# Fitting an antibody to a helical face of a nitroreductase

The surface this antibody covers is a mostly helical patch on a nitroreductase domain-containing protein from Epsilonproteobacteria. It mixes charged and polar side chains with nonpolar ones, and the binder, an antibody Fv, meets it with loops from both chains. The structures and binding outcomes described here are computed predictions and have not been measured.

Target sequence: MEDKFLAAMQRRFACKRFLQKSIPQEDFDVILEYARLSPSSFGMEPWRLLVITDQKIKEELQPLCWNQKQITTCSHLVVIKADRAVVQDKEYIAKMFARRGLSPEATRAYIDRYFAFLQKQDIDCWVQKQCYIAAANMMTGAAYRGIDSCPIEGFEKEKVEEYLQPHNQSVALMVAFGYCAMERPPKKRLQRDEIVEFR

Starting design: VH: EVQLLESGGGLVQPGGSLRLSCAASGLTLKKKESTWVRQAPGKGLEWVSGILKSVDLTYYADSVKGRFTISRDNSKNTLYLQMNSLRAEDTAVYYCAKEHRSGSGLGYWGQGTLVTVSS VL: DIQMTQSPSSLSASVGDRVTITCRSSQGINNYLAWYQQKPEKAPQSLIYAAKNLQSGVPSRFSGSGSGTDFTLTISNLQPEDFATYYCQQQFPTTSTFGGGTKVEIK

Folding the sequences together gives this model.
């Protein structure tokens, strides 16, 4: 439905302060489904989501996130982590490729191609790029359902990771979800011909 | 306690066949990558074959490819190595070995079973 | 196939010595390298995995280092129970290879 999707894109904005109103679990579960169904390179799905609703944890995180008010005012704070370990684990990789239903020979060939590709990558950067795909789908999908969000990169990465203690994972970004206490500003975007070139 | 016990070794003539078994207790085989490693008398270790835990994807050393088949029977918690077209150079103690966990090297080893290929 | 060149093939050392054993792979294997100790007439025992991580129960005098193609096992303050044969093993990407082994003998 083009009109409804475009409306979601127009609605979505970076909300800096939320109302004290919780998102119903049923609605938030759908937002999580949008992340789960997101595409990823080779289908590796390297994102791991930590959902924080505990107010004390949000209050402890806020100083580590440049004192941004959306951290403590949101209904749900999602920490999107990138897992570099699973994408290098041959058992995980084999499991992910086995879903394609190919012959053993074809599966071995895909695994070999994947490892050759991986050796050429900055793995930390590569897994974090995938996390932004999931984040974009969550934010747009939330807007489609009338739920506001804010993507957050302003945080002290080392201190946040020390606090959360992720196992072989890094924090890619956070997204705050809730109902915004502020009016949606007008969209400001470059013109289409400034960002699109046909060949 | 995880224990691995190999069996099925013995004396066989060149061109013959043997089937080795590795019975596991204290853990399920399907949850760990499983391998066969051999050691000829007075020689070093040689990796022979492996089977992944999450799928039945198998791998072989070039020296045995086409002659040996690794398999697993999860209902019996047993790993097998079917060895066909045996050669004198296949004479070795055969160990089964398993990871403690993914990526941790081979932490569990059996005591080995001797295969002698001689006329 | 990835070849593992292990050196030396043997060495003589005294209790208390520091010994170093090396493995070189024919191509990059990241950190997918393990070290094993084998005593006569026994199955091998795992010492180190992922190039540098000690297996549970292994004394801290054992250490591993390296990544890519060049790897080292170091035994500090050699003890009588450390006289054995040592092997490296790579598992990258899917098949595996052992090094030729290093026999550590009493001087």
């Amino acid at each position: 439905m083009e009109d409804k999707f475009l409306a979601a894109m127009q609605r979505r904005f970076a909300c800096k302060r939320f109302l004290q109103k919780s998102i119903p679990q049923e609605d938030f579960d759908v937002i999580l489904e949008y992340a789960r169904l997101s595409p990823s390179s080779f289908g590796m799905e390297p994102w791991r989501l930590l959902v924080i609703t505990d107010q004390k944890i949000k209050e402890e995180l806020q100083p580590l996130c440049w004192n941004q008010k959306q951290i403590t005012t949101c209904s749900h704070l999602v920490v999107i982590k990138a897992d570099r370990a699973v994408v290098q684990d041959k058992e995980y990789i084999a499991k992910m490729f086995a879903r394609r239903g190919l012959s053993p020979e074809a599966t071995r060939a895909y695994i070999d191609r994947y490892f050759a590709f991986l050796q050429k990558q900055d793995i930390d950067c590569w897994v974090q790029k995938q996390c932004y795909i999931a984040a974009a789908n969550m934010m747009t999908g939330a807007a489609y359902r009338g739920i506001d969000s804010c993507p957050i990169e302003g945080f002290e990465k080392e201190k946040v990771e020390e606090y959360l203690q992720p196992h072989n994972q890094s924090v890619a970004l956070m997204v705050a979800f809730g109902y915004c206490a502020m009016e949606r500003p007008p969209k400001k975007r470059l013109q289409r011909d400034e960002i699109v070139e046909f060949r | 306690e995880v224990q691995l016990l190999e069996s099925g070794g013995g004396l066989v003539q060149p061109g013959g066949s043997l089937r080795l078994s590795c019975a596991a207790s204290g853990l399920t085989l399907k949850k760990k990558e499983s391998t066969w490693v051999r050691q000829a008398p007075g020689k070093g270790l040689e990796w022979v074959s492996g089977i992944l835990k999450s799928v039945d994807l198998t791998y072989y050393a070039d020296s045995v490819k086409g002659r040996f088949t690794i398999s697993r029977d999860n209902s019996k918690n047993t790993l097998y190595l079917q060895m066909n077209s045996l050669r004198a150079e296949d004479t070795a103690v055969y160990y089964c070995a398993k990871e403690h966990r993914s990526g941790s090297g081979l932490g569990y080893w059996g005591q080995g079973t001797l295969v002698t290929v001689s006329s | 196939d990835i070849q593992m060149t292990q050196s030396p093939s043997s060495l003589s050392a005294s209790v208390g010595d520091r010994v170093t054993i090396t493995c070189r792979s024919s191509q990059g294997i990241n950190n997918y390298l393990a070290w094993y100790q084998q005593k006569p007439e026994k199955a091998p025992q795992s010492l180190i995995y992922a190039a540098k991580n000690l297996q549970s129960g292994v004394p801290s005098r054992f250490s591993g280092s390296g990544s890519g193609t060049d790897f080292t096992l170091t035994i500090s303050n050699l003890q009588p129970e450390d006289f054995a044969t040592y092997y490296c093993q790579q598992q990258f990407p899917t098949t595996s290879t052992f090094g030729g082994g290093t026999k550590v003998e009493i001087k």

Numbering runs sequentially along each chain and follows no antibody scheme. Each step is compared with the working design, the best one so far.

## Step 1: Heavy-chain Leu52 and light-chain Pro93

Phenylalanine goes in place of heavy-chain Leu52, which lies against the target's Lys90 and Glu91, and valine in place of light-chain Pro93, which rests on the target's Phe115. The pair ranks worse and is dropped. The model cannot place this variant reliably, and neither replacement can be blamed individually.

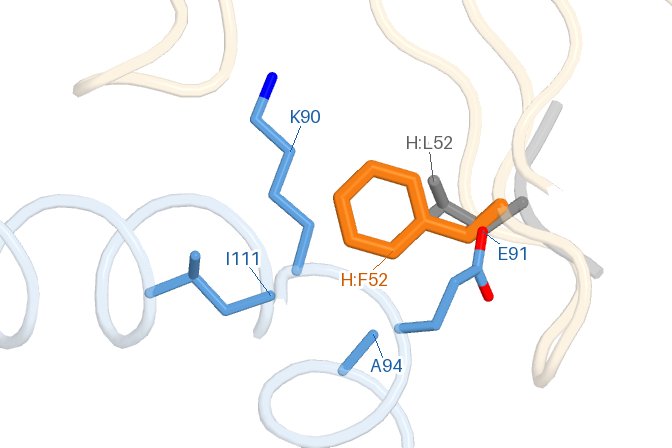
Phenylalanine in place of heavy-chain Leu52 near target Lys90, Glu91, Ala94 and Ile111, with the old side chain gray, the new one orange and the target's residues blue. These views use one predicted model apiece and draw its polar contacts as dashes; some don't hold up in repeat predictions, and the text doesn't count them.

## Step 2: Heavy-chain Glu33

Histidine is tried in place of heavy-chain Glu33, which forms a salt bridge with the target's Lys90 but sits near the like-charged Glu91. Predicted binding is about the same, and glutamate stays. Histidine simply leans against Lys90, so losing an attraction may be offset by losing a repulsion.

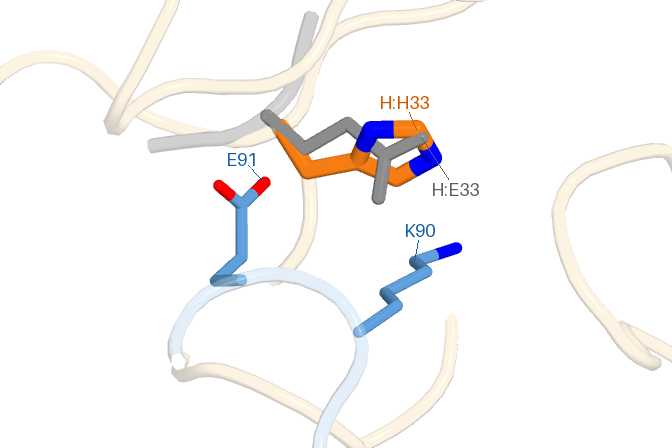
Histidine in place of heavy-chain Glu33, with target Lys90 and Glu91.

## Step 3: Heavy-chain Arg101 and light-chain Asn30

This step puts lysine in place of heavy-chain Arg101, which has no steady contact with the target, and leucine in place of light-chain Asn30, which hydrogen-bonds to the target's Gln88. The variant is predicted to bind more tightly and becomes the working design.

Lys101 also makes no lasting contact, while Leu30 grazes the target's Gln88, Leu118 and Gln119. A nonpolar side chain may suit the neighborhood of Leu118, but the replacements come together, so neither earns the credit alone.

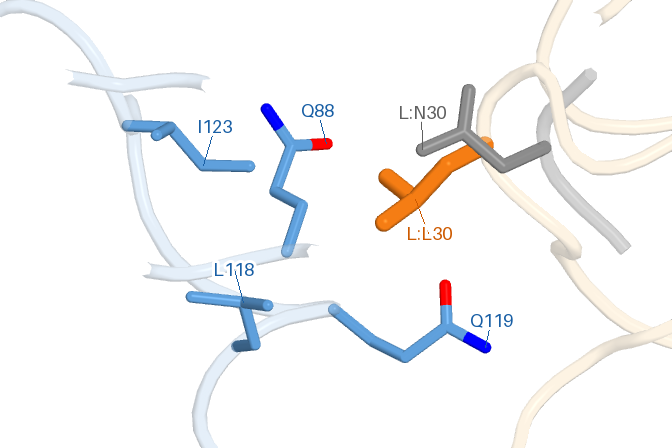
Leucine in place of light-chain Asn30, with target Gln88, Leu118, Gln119 and Ile123.

## Step 4: Heavy-chain Lys53

Heavy-chain Lys53 touches the target's Glu91 and hydrogen-bonds to it through the backbone. With aspartate in its place, the design ranks about the same, so lysine is retained. Asp53 has no consistent contact and heavy-chain Ser54 loses its bond to the Glu91 backbone, while heavy-chain Val55 reaches the target's Ala94. The positive charge here appears dispensable.

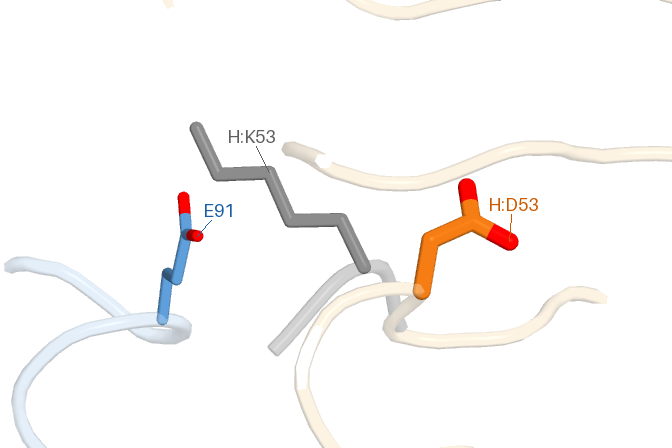
Aspartate in place of heavy-chain Lys53, with target Glu91.

## Step 5: Heavy-chain Leu57

Next comes isoleucine in place of heavy-chain Leu57, which nestles against the target's Pro104, Thr107 and Arg108. The result is a predicted loss, and leucine stays. Isoleucine keeps Pro104 and Thr107 but no longer reaches Arg108. These side chains are equal in size, so isoleucine's branch nearer the backbone probably fits less well.

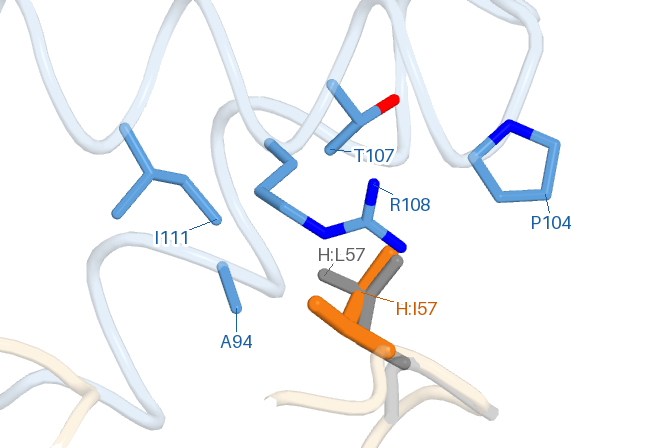
Isoleucine in place of heavy-chain Leu57, with target Ala94, Pro104, Thr107, Arg108 and Ile111.

## Step 6: Heavy-chain Leu57 and Tyr59

Isoleucine in place of heavy-chain Leu57 now comes with serine in place of heavy-chain Tyr59. Both original residues touch the target's Arg108, and the leucine also meets Pro104 and Thr107. The calculation disfavors the combination, which is set aside. Its position on the target is uncertain. Removing a ring from beside arginine could cost packing, but isoleucine is already unfavorable alone, leaving serine's share unknown.

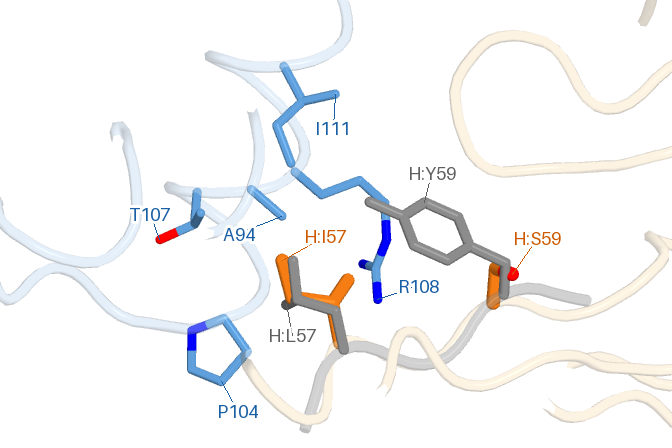
Isoleucine and serine in place of heavy-chain Leu57 and Tyr59, with target Ala94, Pro104, Thr107, Arg108 and Ile111.

## Step 7: Heavy-chain Leu57

Proline is put in place of heavy-chain Leu57, again at its contact with the target's Pro104, Thr107 and Arg108. This variant is predicted to bind far more weakly and is discarded. No dependable binding arrangement emerges. Proline has a shorter reach and constrains the backbone, either of which could disturb the fit.

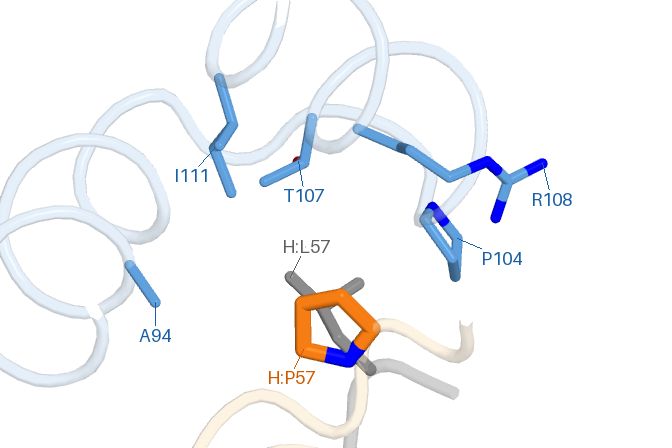
Proline in place of heavy-chain Leu57, with target Ala94, Pro104, Thr107, Arg108 and Ile111.

## Step 8: Light-chain Pro93

Leucine goes in place of light-chain Pro93, the residue resting on the target's Phe115. The design ranks worse, so proline remains. Leucine only brushes the target's Lys90, Asp112 and Phe115, although neighboring light-chain Thr94 gains a hydrogen bond to Asp112. The larger side chain seems to find no snug seat.

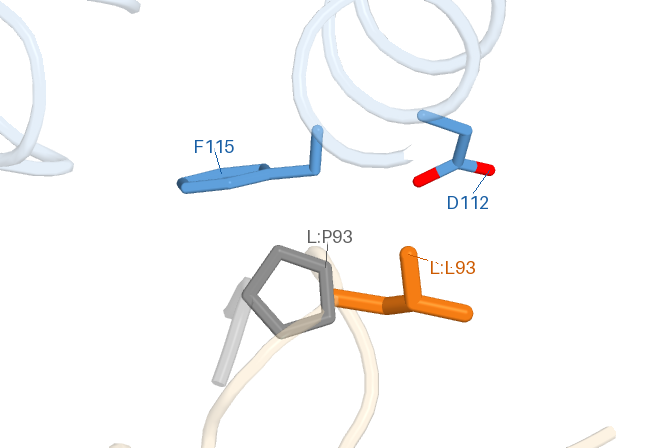
Leucine in place of light-chain Pro93, with target Asp112 and Phe115.

## Step 9: Heavy-chain Leu52

Here glycine stands in place of heavy-chain Leu52, which lies against the target's Glu91. A large predicted loss follows, and the replacement is dropped. The model finds no trustworthy placement for the antibody. Removing the side chain may leave a gap at the interface or loosen the loop.

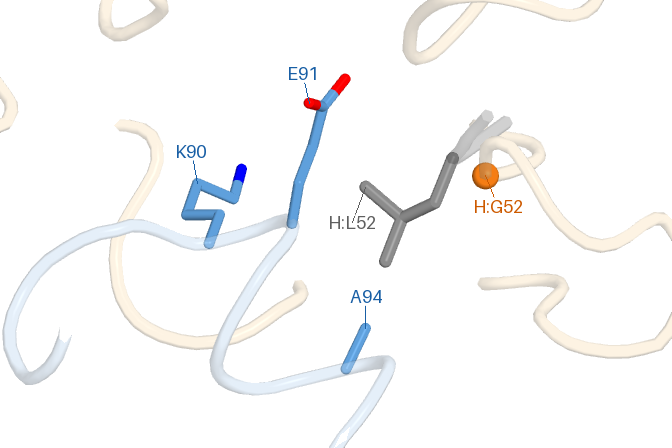
Glycine in place of heavy-chain Leu52, with target Lys90, Glu91 and Ala94.

## Step 10: Light-chain Pro93

Glycine is tried in place of light-chain Pro93, which sits against the target's Phe115. The calculation favors it, and it joins the working design.

The Gly93 backbone hydrogen-bonds to the target's Lys90. Light-chain Thr94 now lies against the target's Arg108 and bonds to Asp112 through both backbone and side chain. Since leucine also frees the backbone from proline's ring, the benefit probably comes from glycine's small size and flexibility, which let the loop settle closer.

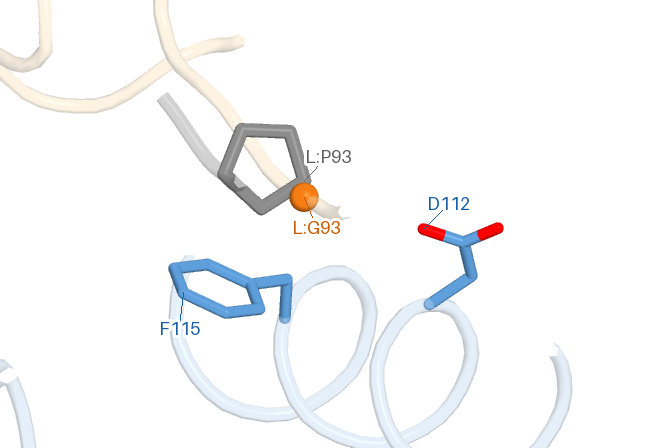
Glycine in place of light-chain Pro93, with target Asp112 and Phe115.

## Step 11: Heavy-chain Leu52

Valine goes in place of heavy-chain Leu52, which now touches the target's Lys90 and Glu91. The variant is predicted to bind better and is carried forward.

Val52 fits against the target's Glu91 and Ala94, and light-chain Tyr32 picks up contact with Lys90. Heavy-chain Lys53 and Ser54 lose their backbone bonds to Glu91, and heavy-chain Leu57 leaves Arg108, so those contacts do not appear essential. A compact side chain may allow a closer fit while still filling space that glycine leaves empty.

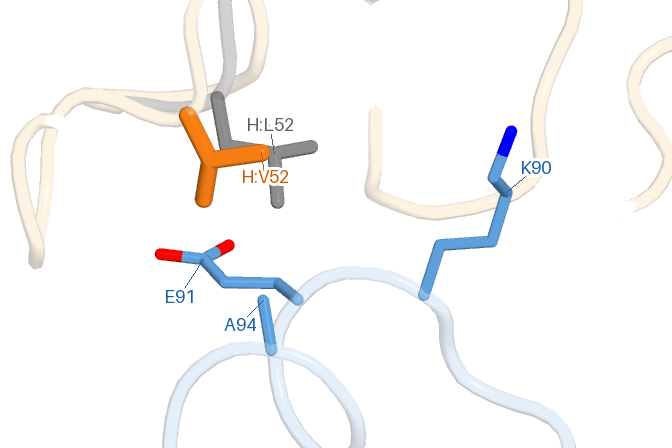
Valine in place of heavy-chain Leu52, with target Lys90, Glu91 and Ala94.

## Step 12: Light-chain Tyr32

Light-chain Tyr32 lies against the target's Gln88, Lys90 and Phe115 and hydrogen-bonds to the Gln88 backbone. With arginine in its place, the design ranks far worse, and tyrosine stays.

Arginine keeps the hydrogen bond but loses the packing, and light-chain Gln91 loses its backbone bond to Lys90. New heavy-chain contacts, including a salt bridge from Glu33 to Lys90, do not compensate. The missing ring is a likely cause, perhaps compounded by positive charge near Lys90.

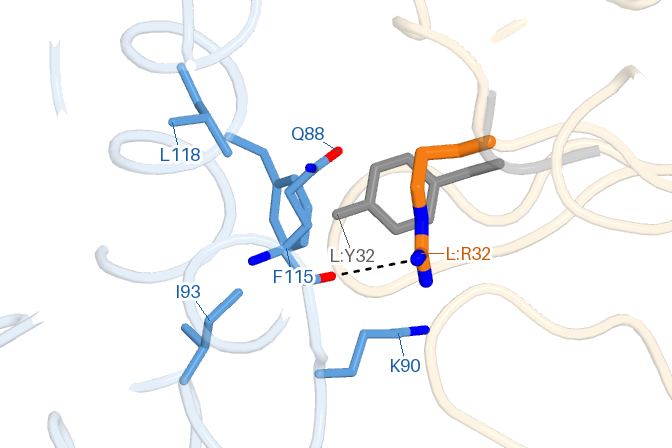
Arginine in place of light-chain Tyr32, with target Gln88, Lys90, Ile93, Phe115 and Leu118.

## Step 13: Light-chain Leu30

This step sets tyrosine in place of light-chain Leu30, by now seated against the target's Leu118 and Gln119. Predicted binding is much weaker, and leucine is kept. The variant cannot be positioned with confidence, so contacts offer no explanation, though the ring may be too bulky.

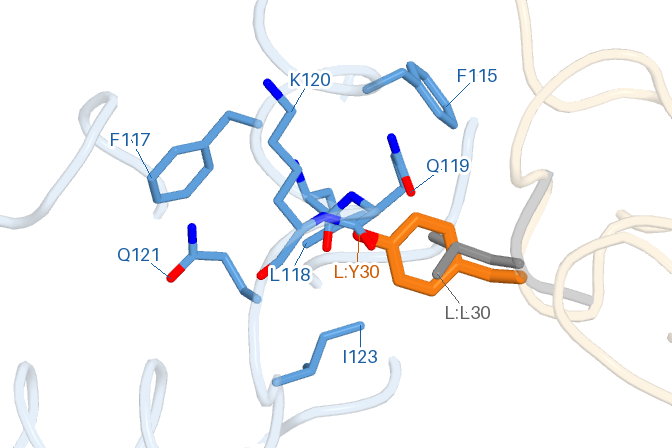
Tyrosine in place of light-chain Leu30, laid onto the earlier design's pose, with target Phe115, Leu118, Gln119 and nearby residues.

## Step 14: Light-chain Tyr32

Histidine goes in place of light-chain Tyr32, whose partners are the target's Gln88, Lys90 and Phe115. The calculation disfavors it, and it is not adopted. Histidine touches and hydrogen-bonds to Gln88 but misses the other two. Despite added heavy-chain salt bridges to the target's Asp89 and Lys90, the smaller, more polar ring appears an inadequate substitute.

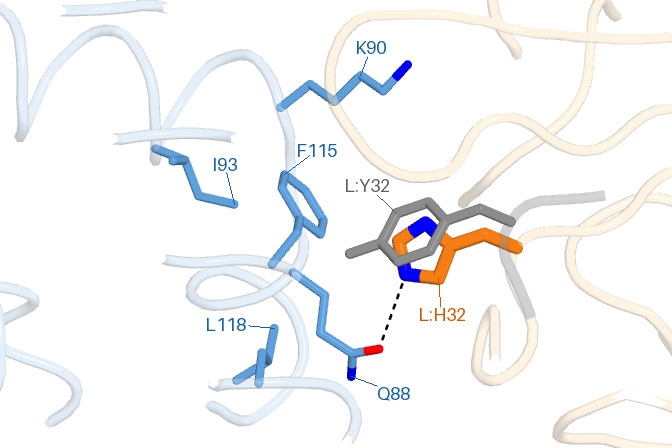
Histidine in place of light-chain Tyr32, with target Gln88, Lys90, Ile93, Phe115 and Leu118.

## Step 15: Light-chain Tyr32

Aspartate is tried in place of light-chain Tyr32, at the same contact with the target's Gln88, Lys90 and Phe115. It is predicted to bind far worse and is discarded. Aspartate holds no steady contact, even with the oppositely charged Lys90, and heavy-chain Val55 slips off the target's Lys95. Aspartate is probably too short and polar to do the ring's job.

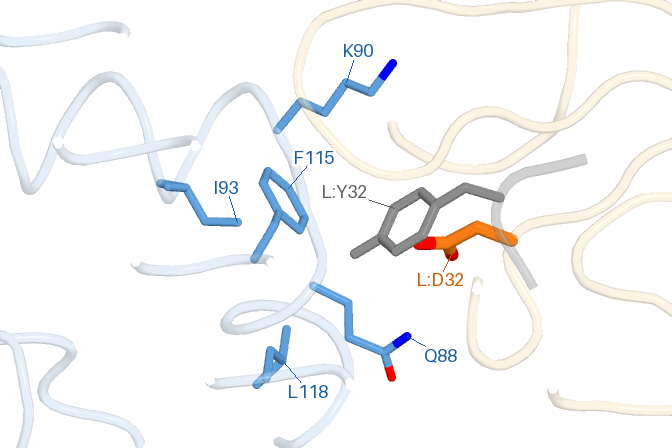
Aspartate in place of light-chain Tyr32, with target Gln88, Lys90, Ile93, Phe115 and Leu118.

## Step 16: Heavy-chain Lys32

On the other chain, tyrosine goes in place of heavy-chain Lys32, which only skims the target's Glu91. The ranking hardly moves, so lysine stays. The new tyrosine is just as peripheral, which may explain the tolerance. Heavy-chain Glu33 and Lys53 gain backbone bonds to Glu91, while light-chain Tyr32 loses its packing against the target's Gln88.

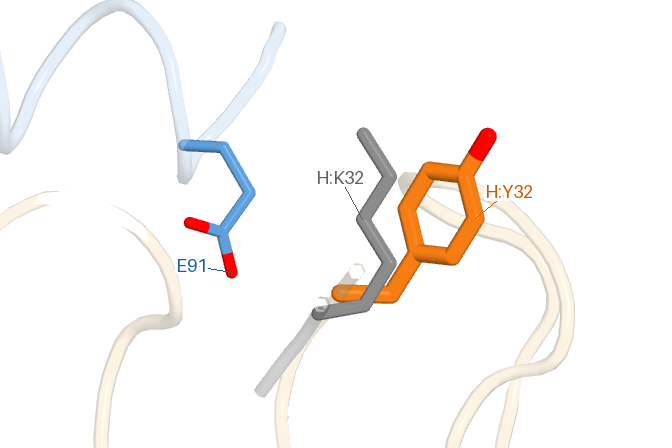
Tyrosine in place of heavy-chain Lys32, with target Glu91.

## Step 17: Light-chain Tyr32

Phenylalanine in place of light-chain Tyr32 removes the hydroxyl from a residue that bonds to the target's Gln88 backbone and touches Gln88, Lys90 and Phe115. Predicted binding is essentially unchanged, and tyrosine is retained. Phenylalanine keeps all the packing without the hydrogen bond. Arginine does the reverse and ranks far worse, suggesting that the ring is what matters.

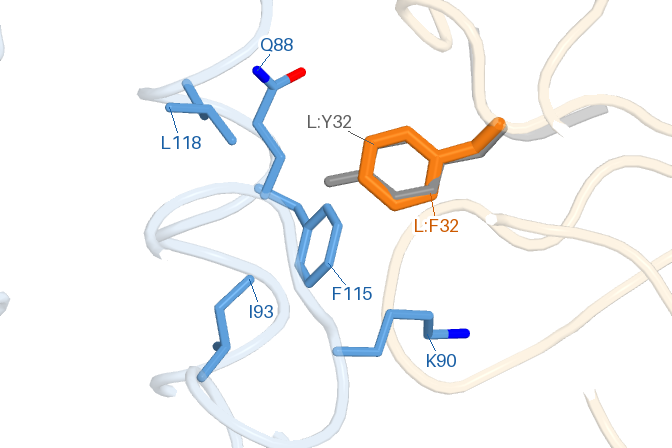
Phenylalanine in place of light-chain Tyr32, with target Gln88, Lys90, Ile93, Phe115 and Leu118.

## The final design

The best design is the one reached in step 11, carrying heavy-chain Val52 and Lys101 and light-chain Leu30 and Gly93. It ranks far better than the start, and its predicted interface is moderately confident.

Final sequence: VH: EVQLLESGGGLVQPGGSLRLSCAASGLTLKKKESTWVRQAPGKGLEWVSGIVKSVDLTYYADSVKGRFTISRDNSKNTLYLQMNSLRAEDTAVYYCAKEHKSGSGLGYWGQGTLVTVSS VL: DIQMTQSPSSLSASVGDRVTITCRSSQGILNYLAWYQQKPEKAPQSLIYAAKNLQSGVPSRFSGSGSGTDFTLTISNLQPEDFATYYCQQQFGTTSTFGGGTKVEIK

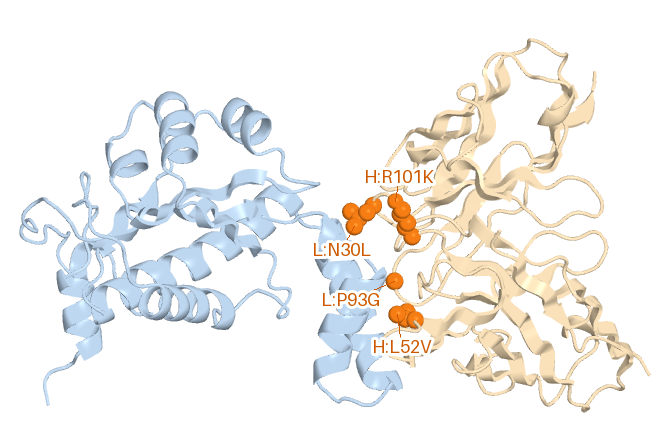
The whole final complex, with the target pale blue, the binder pale orange and side chains that differ from the start as orange spheres.

## What this target wants from a binder

On the light chain, the predictions favor a tyrosine or phenylalanine ring at position 32, against the target's Gln88, Lys90 and Phe115, and disfavor histidine or charged residues there. They favor glycine over proline or leucine at 93, where the loop's backbone bonds to the target's Lys90 and Thr94 engages Asp112. Leucine at 30 fits beside the target's Leu118 and Gln119, though its predicted gain comes only in a paired replacement, and tyrosine there is strongly disfavored. Light-chain Phe92 also covers Phe115 and Gln119 but is untested.

On the heavy chain, the predictions favor valine at 52, against the target's Glu91 and Ala94, and strongly disfavor glycine. At 57, beside the target's Ala94 and Thr107, they prefer leucine to isoleucine and especially to proline. Heavy-chain Val55 covers the target's Ala94, Lys95 and Ala98, Thr58 and Tyr59 meet Arg108, and Ser102 bonds to Asp89, though none is varied alone.

Changing the charge at heavy-chain 32, 33 or 53 makes little predicted difference. Although this surface carries many charges, the calculations mainly favor well-sized nonpolar and aromatic side chains, with a light-chain loop able to bring its backbone close.